# Minibinder mutations at a helical site on an Impact N-terminal domain

A methionine on one of the target's helices lay beneath several side chains of the starting binder, with a glycine-rich loop and a second helix nearby. The target was the Impact N-terminal domain-containing protein from Bowdeniella, possibly a single domain of it, and the binder had 64 residues. All structures were computed, and each effect rests on a model's assessment of the interface rather than on measurement.

Target sequence: MTLARSTTAHAELEISRSKFLGYTRRVENEAAAREFFAEIRAQYPDARHHCTAFSIADGPNPIERSSDDGEPSGTAGMPMLAALRGSGLIDVAVVVVRYFGGIKLGTGGLVRAYTNTTIATLDAGTKVHLVALPTWELTVGAGDAGRLRAALENQGVSVLNVAYGFDPERPTDARFTLSYDNGDELMSLLASLTHGDATPVRLADRISEVAL

Starting binder: MKLKFNDEEMLEYVDMLQRMASNGDLEEFFEFLDEIDDDGSVYTLRELLRLFREYIEKKRKEKQ

Backbone model:
């Protein structure tokens, strides 16, 4: 389970006049997490604390990191990571920006604030499952492309892309990128629609989001 | 106060907080941290957890 791509969810809590601004985003790797953290830090350059946590899939064990960013050790980043683990989300990074409001929170107050802000921020996110969809490439004459696309879409085949003029040696060809769950049905459909001339090539599976 | 955790203890602390969130103990743990908080104390995870267990047991006896 992860967050929908291309979104940043946020929440804000105020606790003892301190403001806690949470942001969360899907990240596929550590470089993407670091870029996200830098982006939020640049938006809040006057805040003293930009605390972070991430959990990213890496084979059998996730890569997990946290940072207290000037808060007392164990009061921010680790509570955020615990909340992130408890959410069941993977490939996610969280930032909590804090503005001090003039009233000290104490150790328990800080752990509470970072925990609750992280939970609220993750709850604001759109959660999805990732599904690996079988994907093929097919080349046809451009004059057939419109008919082929319509027939494929009517059968429920996902036409992910159609490229024209992709090969200077084949200026009238169109290249389809297709996805469908049932490869045998697709091969039969393509054979019928192309009068047996189809030469589809299997590609790497495409990762798709499915709503929870 | 300061929390002096080695690398193994850091992971255990994260796991502990996650379990407390699941069990509904997290607010009581926050109250405990505030009660023992001071400017000079340094705790390992083992010491912190021992004190927390004592805190919980004391609270249960007060309810009996």
């Amino acid at each position: 389970m992860t967050l929908a791509r291309s979104t940043t969810a946020h929440a804000e809590l105020e606790i003892s006049r301190s403001k806690f601004l949470g942001y969360t985003r899907r990240v596929e790797n550590e470089a993407a997490a670091r870029e996200f953290f830098a982006e939020i830090r640049a938006q809040y350059p006057d805040a003293r604390h930009h605390c972070t946590a991430f959990s990213i899939a890496d084979g059998p064990n996730p890569i997990e990191r946290s940072s207290d960013d000037g808060e007392p050790s164990g009061t921010a980043g680790m509570p955020m990571l615990a909340a992130l683990r408890g959410s069941g989300l993977i490939d996610v990074a969280v930032v909590v920006v804090r503005y001090f409001g003039g009233i000290k929170l104490g150790t328990g107050g800080l752990v509470r604030a970072y925990t609750n802000t992280t939970i609220a921020t993750l709850d604001a996110g759109t959660k999805v499952h990732l599904v690996a969809l079988p994907t093929w490439e097919l080349t046809v004459g451009a004059g057939d492309a419109g008919r082929l696309r319509a027939a494929l879409e009517n059968q429920g085949v996902s036409v992910l892309n159609v490229a024209y003029g992709f090969d200077p040696e084949r200026p009238t060809d169109a290249r389809f990128t297709l996805s469908y769950d049932n490869g045998d049905e697709l091969m039969s459909l393509l054979a019928s629609l192309t009068h047996g001339d189809a030469t589809p090539v299997r590609l790497a599976d495409r990762i798709s989001e499915v709503a929870l | 106060m300061k929390l002096k955790f080695n690398d193994e203890e850091m992971l255990e602390y994260v796991d502990m907080l996650q379990r407390m969130a699941s069990n509904g103990d997290l607010e009581e743990f926050f109250e405990f941290l505030d009660e023992i908080d001071d400017d000079g104390s340094v705790y390992t995870l083992r010491e912190l957890l021992r004190l927390f267990r004592e805190y919980i047991e004391k609270k249960r006896k007060e309810k009996q």

Each trial mutated the working design, meaning the best binder so far, and was compared with it.

## The two contacting helices

The first trial combined F30M+L33Y in the binder's second helix. Phe30 had rested on target Gly108, Val111, Arg112 and Thr115, and Leu33 on Thr107, Gly108 and Val111. The pair was predicted to weaken binding greatly. No reliable pose emerged, so any explanation is tentative: methionine may have covered the surface less well than a ring, or tyrosine may have been too bulky.

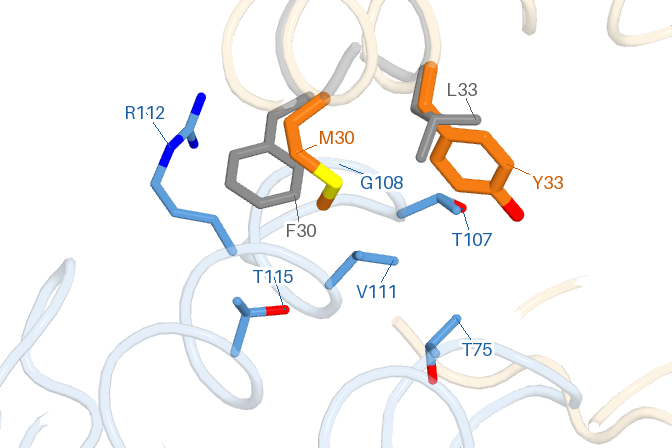
F30M+L33Y overlaid on the earlier pose near target Thr107, Gly108, Val111 and Arg112, with old side chains gray, new ones orange and target residues blue. The close-ups each come from a single predicted structure, whose polar contacts are dashed; only those that persist from model to model count as bonds in the text.

L11R+Y13L altered the first helix. Leu11 had grazed target Arg85, while Tyr13 lay against Gly74 and Met78 and hydrogen-bonded to the Gly74 backbone. Binding was predicted to weaken, again without a dependable pose. Leucine has no hydroxyl for that bond, and a new arginine could have repelled Arg85.

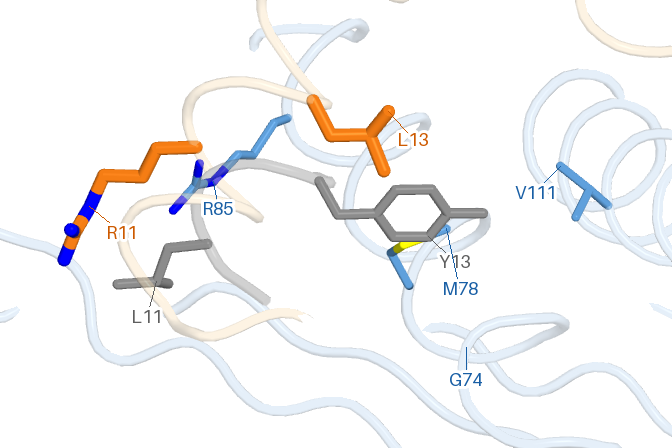
L11R+Y13L beside target Gly74, Met78 and Arg85.

K2E+A21R replaced two binder residues that had no persistent target contact. This was predicted to strengthen binding, and both mutations entered the working design. Glu2 stayed clear of the target, but Arg21 reached Ile119, and binder Asp34 gained a salt bridge to Arg112. The longer side chain may have extended the interface, although its contribution was not isolated.

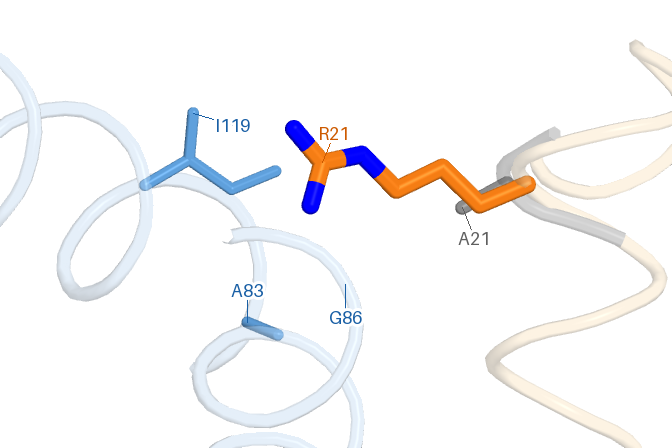
A21R with target Ala83, Gly86 and Ile119.

## The surface around target Gly108 and Met78

In L33Y+D34Y, binder Leu33 had been touching target Gly108 and Val111. Asp34 had contacted Gly108, hydrogen-bonded to the backbone of Gly108 and Gly109, and paired with Arg112. The variant was predicted to weaken binding sharply and could not be placed with confidence. Backbone amides at the start of a helix suit a small carboxylate, and two large rings probably fitted poorly there.

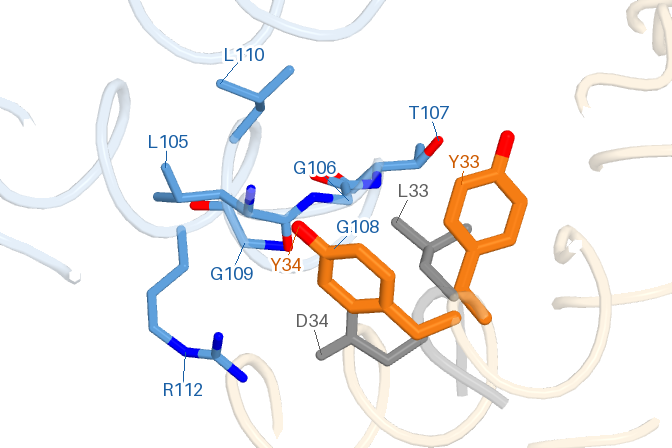
L33Y+D34Y overlaid on the earlier pose beside target Thr107, Gly108, Gly109 and Arg112.

Next came M10Q+F30Y. Binder Met10 had leaned on target Met78, and Phe30 on Val111, Arg112 and Thr115. The pair was predicted to strengthen binding and was carried forward. Gln10 still met Met78, while Tyr30 covered Gly108, Val111 and Arg112. Binder Leu3 gained a backbone-to-backbone hydrogen bond with Ser73, and Leu33 and Asp37 settled against Thr107, although the Asp34 salt bridge and Tyr13's packing on Gly74 lapsed. A small reseating of the binder may explain the gain, which could not be assigned to either mutation.

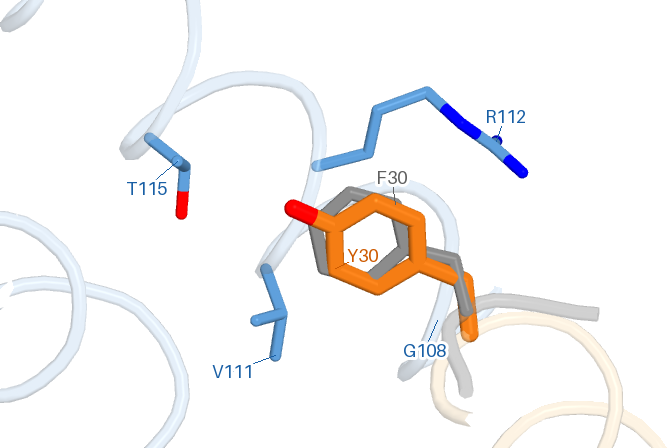
F30Y with target Gly108, Val111, Arg112 and Thr115.

## The binder's N-terminal loop

L3N+Q18H changed Leu3, which lay on target Gly74 and bonded through its backbone to Ser73, and Gln18, which rested on Arg85 and Gly86. Binding was predicted to weaken substantially. Asn3 touched Ser73 without the hydrogen bonds, His18 only brushed Ala82 and Gly86, and binder Met1 left Thr107. Both sites loosened, so either mutation could have been responsible.

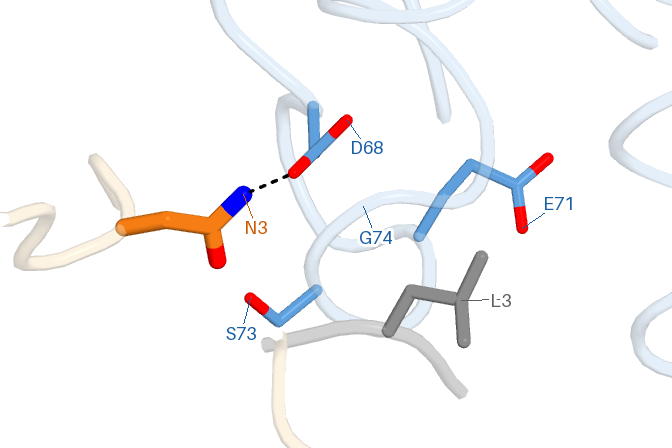
L3N near target Ser73 and Gly74, with the old binder overlaid on the new pose.

L3A+F5Y replaced the same leucine along with binder Phe5, which lay against target Met78. It was predicted to weaken binding severely. Neither new residue held a contact, the pose shifted, and binder Met1 and Leu33 came away from Thr107. Alanine may have been too small to anchor the loop, or the added hydroxyl may have suited Met78 poorly.

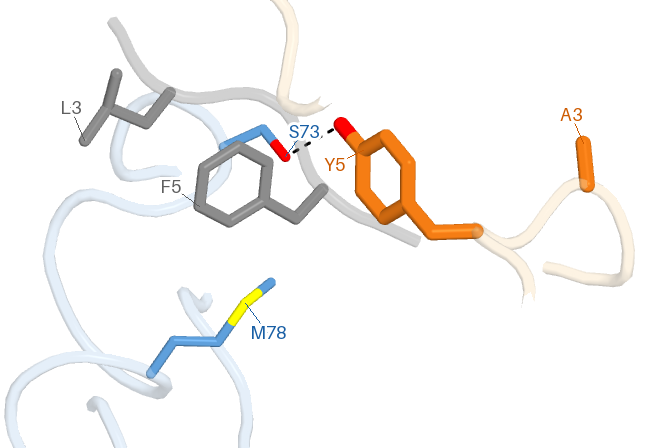
L3A+F5Y near target Ser73 and Met78, with the old binder overlaid on the new pose.

L3F+R21A paired a third substitution of Leu3, over target Ser73 and Gly74, with removal of the arginine touching Ile119. Predicted binding was essentially unchanged, and the working design stood. Phe3 kept the backbone bonds and lay against both loop residues, while Ala21 lost contact. Position 3 thus seemed to accept a large hydrophobic side chain, and Arg21 looked dispensable unless the two effects cancelled.

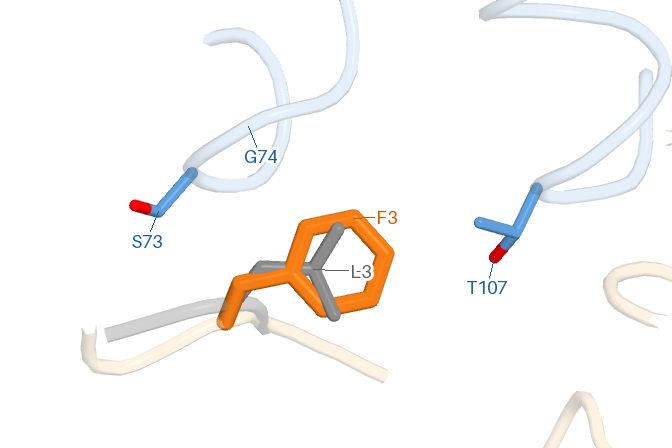
L3F with target Ser73, Gly74 and Thr107.

## The target helix from Thr107 to Arg112

M1S+L33Y altered two binder residues touching target Thr107, with Leu33 also covering Gly108 and Val111. The combination was predicted to weaken binding markedly. Ser1 scarcely reached Thr107, and Leu3 lost its backbone-to-backbone bond with Ser73. Tyr33 kept all of leucine's partners, but touching the same residues need not mean fitting as well, and the smaller serine may also have cost packing.

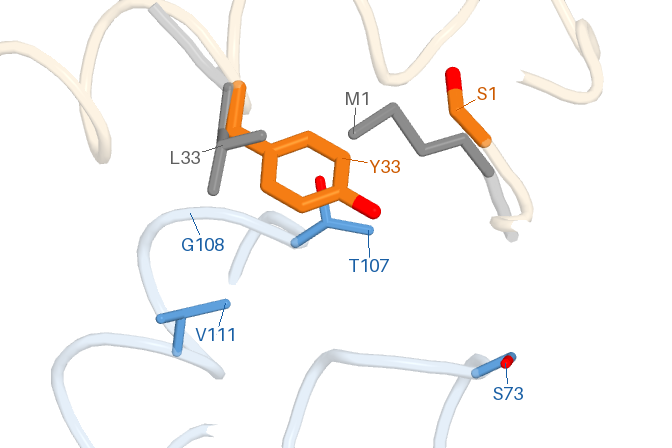
M1S+L33Y with target Ser73, Thr107, Gly108 and Val111.

Before Y30Q+D34S, binder Tyr30 had spanned target Gly108, Val111 and Arg112, and Asp34 had hydrogen-bonded to the Gly108 backbone. These mutations were predicted to weaken binding greatly. Gln30 retained only Arg112, forming a hydrogen bond to it, while Ser34 made glancing contacts and binder Glu27 lost its salt bridge to Arg112. The new bond apparently could not replace the ring's coverage and the carboxylate's grip.

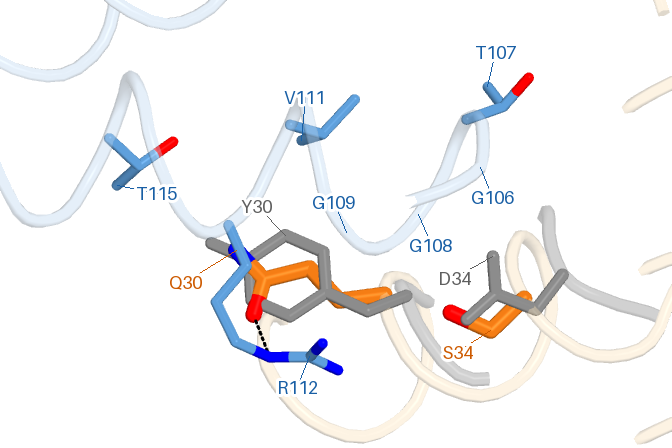
Y30Q+D34S with target Gly108, Gly109, Val111 and Arg112.

D15Y+L33Y changed binder Asp15, by then only marginally touching target Arg85, and Leu33, still on Thr107, Gly108 and Val111. Binding was predicted to weaken steeply. Tyr15 made no lasting contact and Tyr33 kept the same neighbors, while binder Asp34 lost its packing on Gly108 and Val14 its packing on Arg85. L33Y was never tried alone, but large losses alongside four different mutations suggested that tyrosine crowded this position.

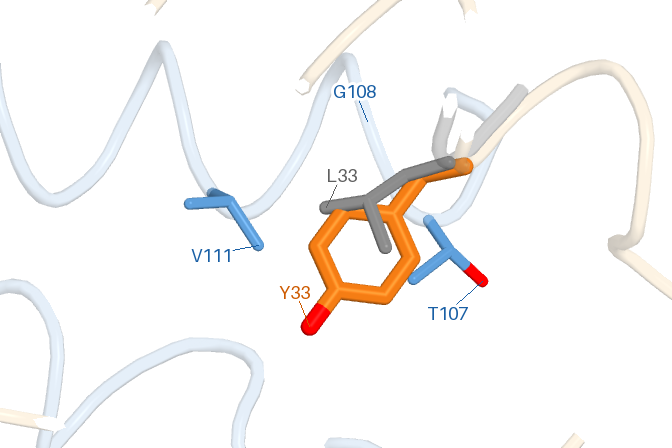
L33Y with target Thr107, Gly108 and Val111.

## The first binder helix, from target Gly74 to Gly86

L11E+L51R replaced Leu11, at the fringe of target Arg85, and Leu51, a third-helix residue with no regular target contact. The pair was predicted to strengthen binding and joined the working design. Glu11 formed a salt bridge with Arg85 despite lying near the like-charged target Glu64, whereas Arg51 made no contact. Binder Tyr13 regained its packing on Gly74, and Leu3 lost its backbone-to-backbone bond. The salt bridge was the likeliest cause, consistent with the earlier loss when position 11 was arginine, though neither was tested alone.

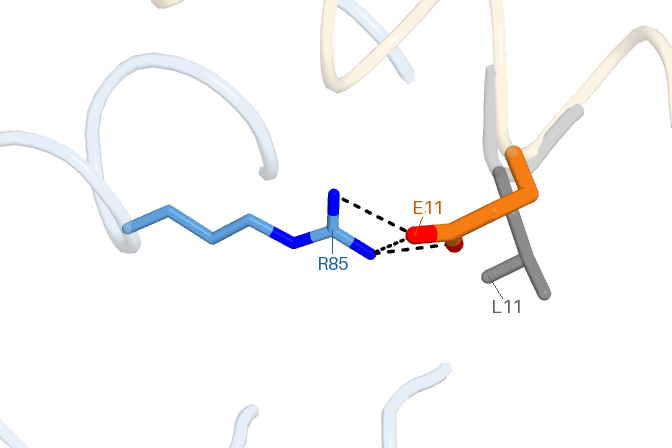
L11E with target Arg85.

Y13F+R21A involved binder Tyr13, which was bonded to the target's Gly74 backbone and lay on Gly74 and Met78, and Arg21, on Ile119. It was predicted to weaken binding. Phe13 retained only Met78, and Ala21 touched nothing consistently. Because R21A had been tolerated alongside L3F, the missing hydroxyl was the more probable cause.

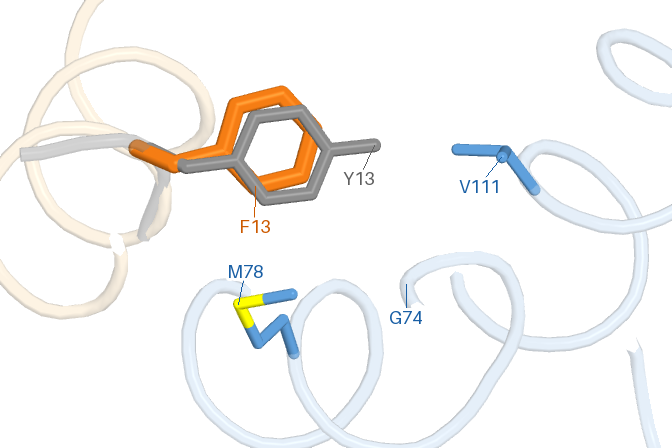
Y13F with target Gly74, Met78 and Val111.

Q18E+R46E made two binder positions acidic: Gln18, on target Arg85 and Gly86, and Arg46, which had no stable target contact. Predicted binding stayed about level, and neither mutation was kept. Glu18 held the same contacts without forming a salt bridge, and Glu46 made none. Placing an acid near Arg85 was apparently not enough in itself.

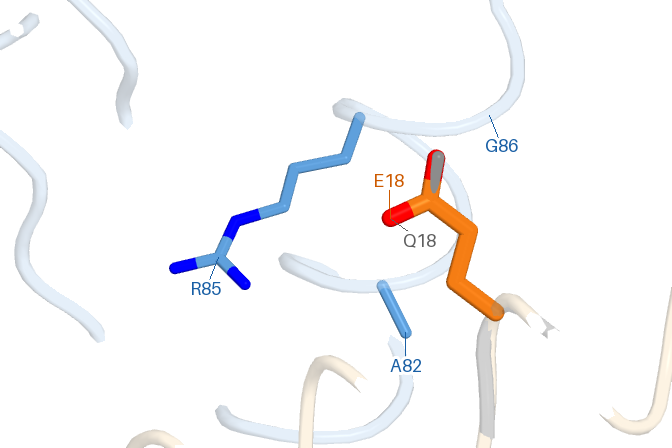
Q18E with target Ala82, Arg85 and Gly86.

Q18Y+D37Y changed that glutamine again, together with binder Asp37, which lay against target Thr107 and hydrogen-bonded to both its backbone and side chain. The variant was predicted to weaken binding considerably. Tyr18 preserved the contacts with Arg85 and Gly86, but Tyr37 disengaged, pointing to the lost aspartate bonds as the likelier cause.

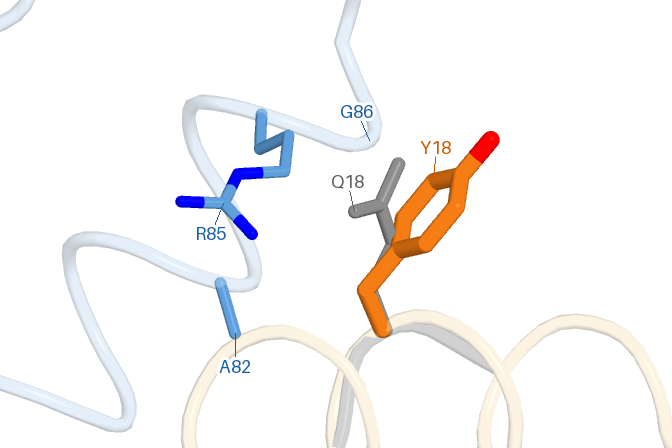
Q18Y with target Ala82, Arg85 and Gly86.

## The complete interface

The best design carried K2E+M10Q+L11E+A21R+F30Y+L51R. It had a confidently modelled interface and was predicted to bind far more strongly than the starting design.

Final binder: MELKFNDEEQEEYVDMLQRMRSNGDLEEFYEFLDEIDDDGSVYTLRELLRRFREYIEKKRKEKQ

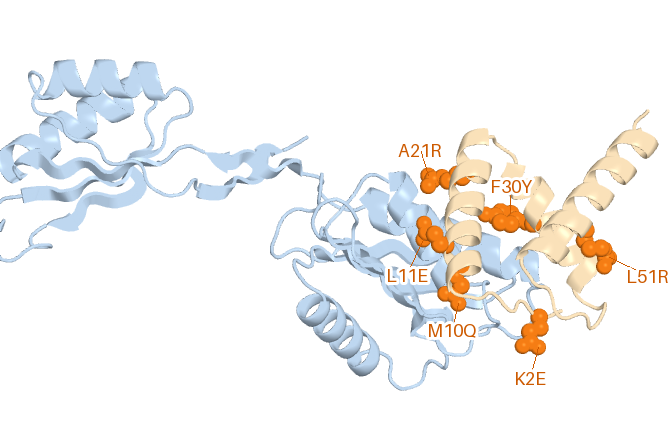
The final complex, with the target pale blue, the binder pale orange and side chains that differ from the start as orange spheres.

Because mutations came in pairs, preferences at single positions remained inferences. At the target helix beginning with Thr107, the predictions favored an aromatic ring at binder position 30, leucine at 33, and aspartates at 34 and 37 to accept backbone hydrogen bonds, with Glu27 paired to Arg112. At the target's Ser73–Gly74 loop, they favored leucine or phenylalanine at position 3 and tyrosine, with its hydroxyl, at 13.

Binder Phe5, Gln10, Tyr13 and Val14 surrounded target Met78, and Leu17 covered Pro79 and Ala82, although Val14 and Leu17 were never varied. Near Arg85, the predictions favored glutamate at position 11 and accepted glutamine or glutamate at 18. They disfavored variants with tyrosine at 33, 34 or 37, a nonaromatic residue at 30, arginine at 11, or small side chains at 1 or 3.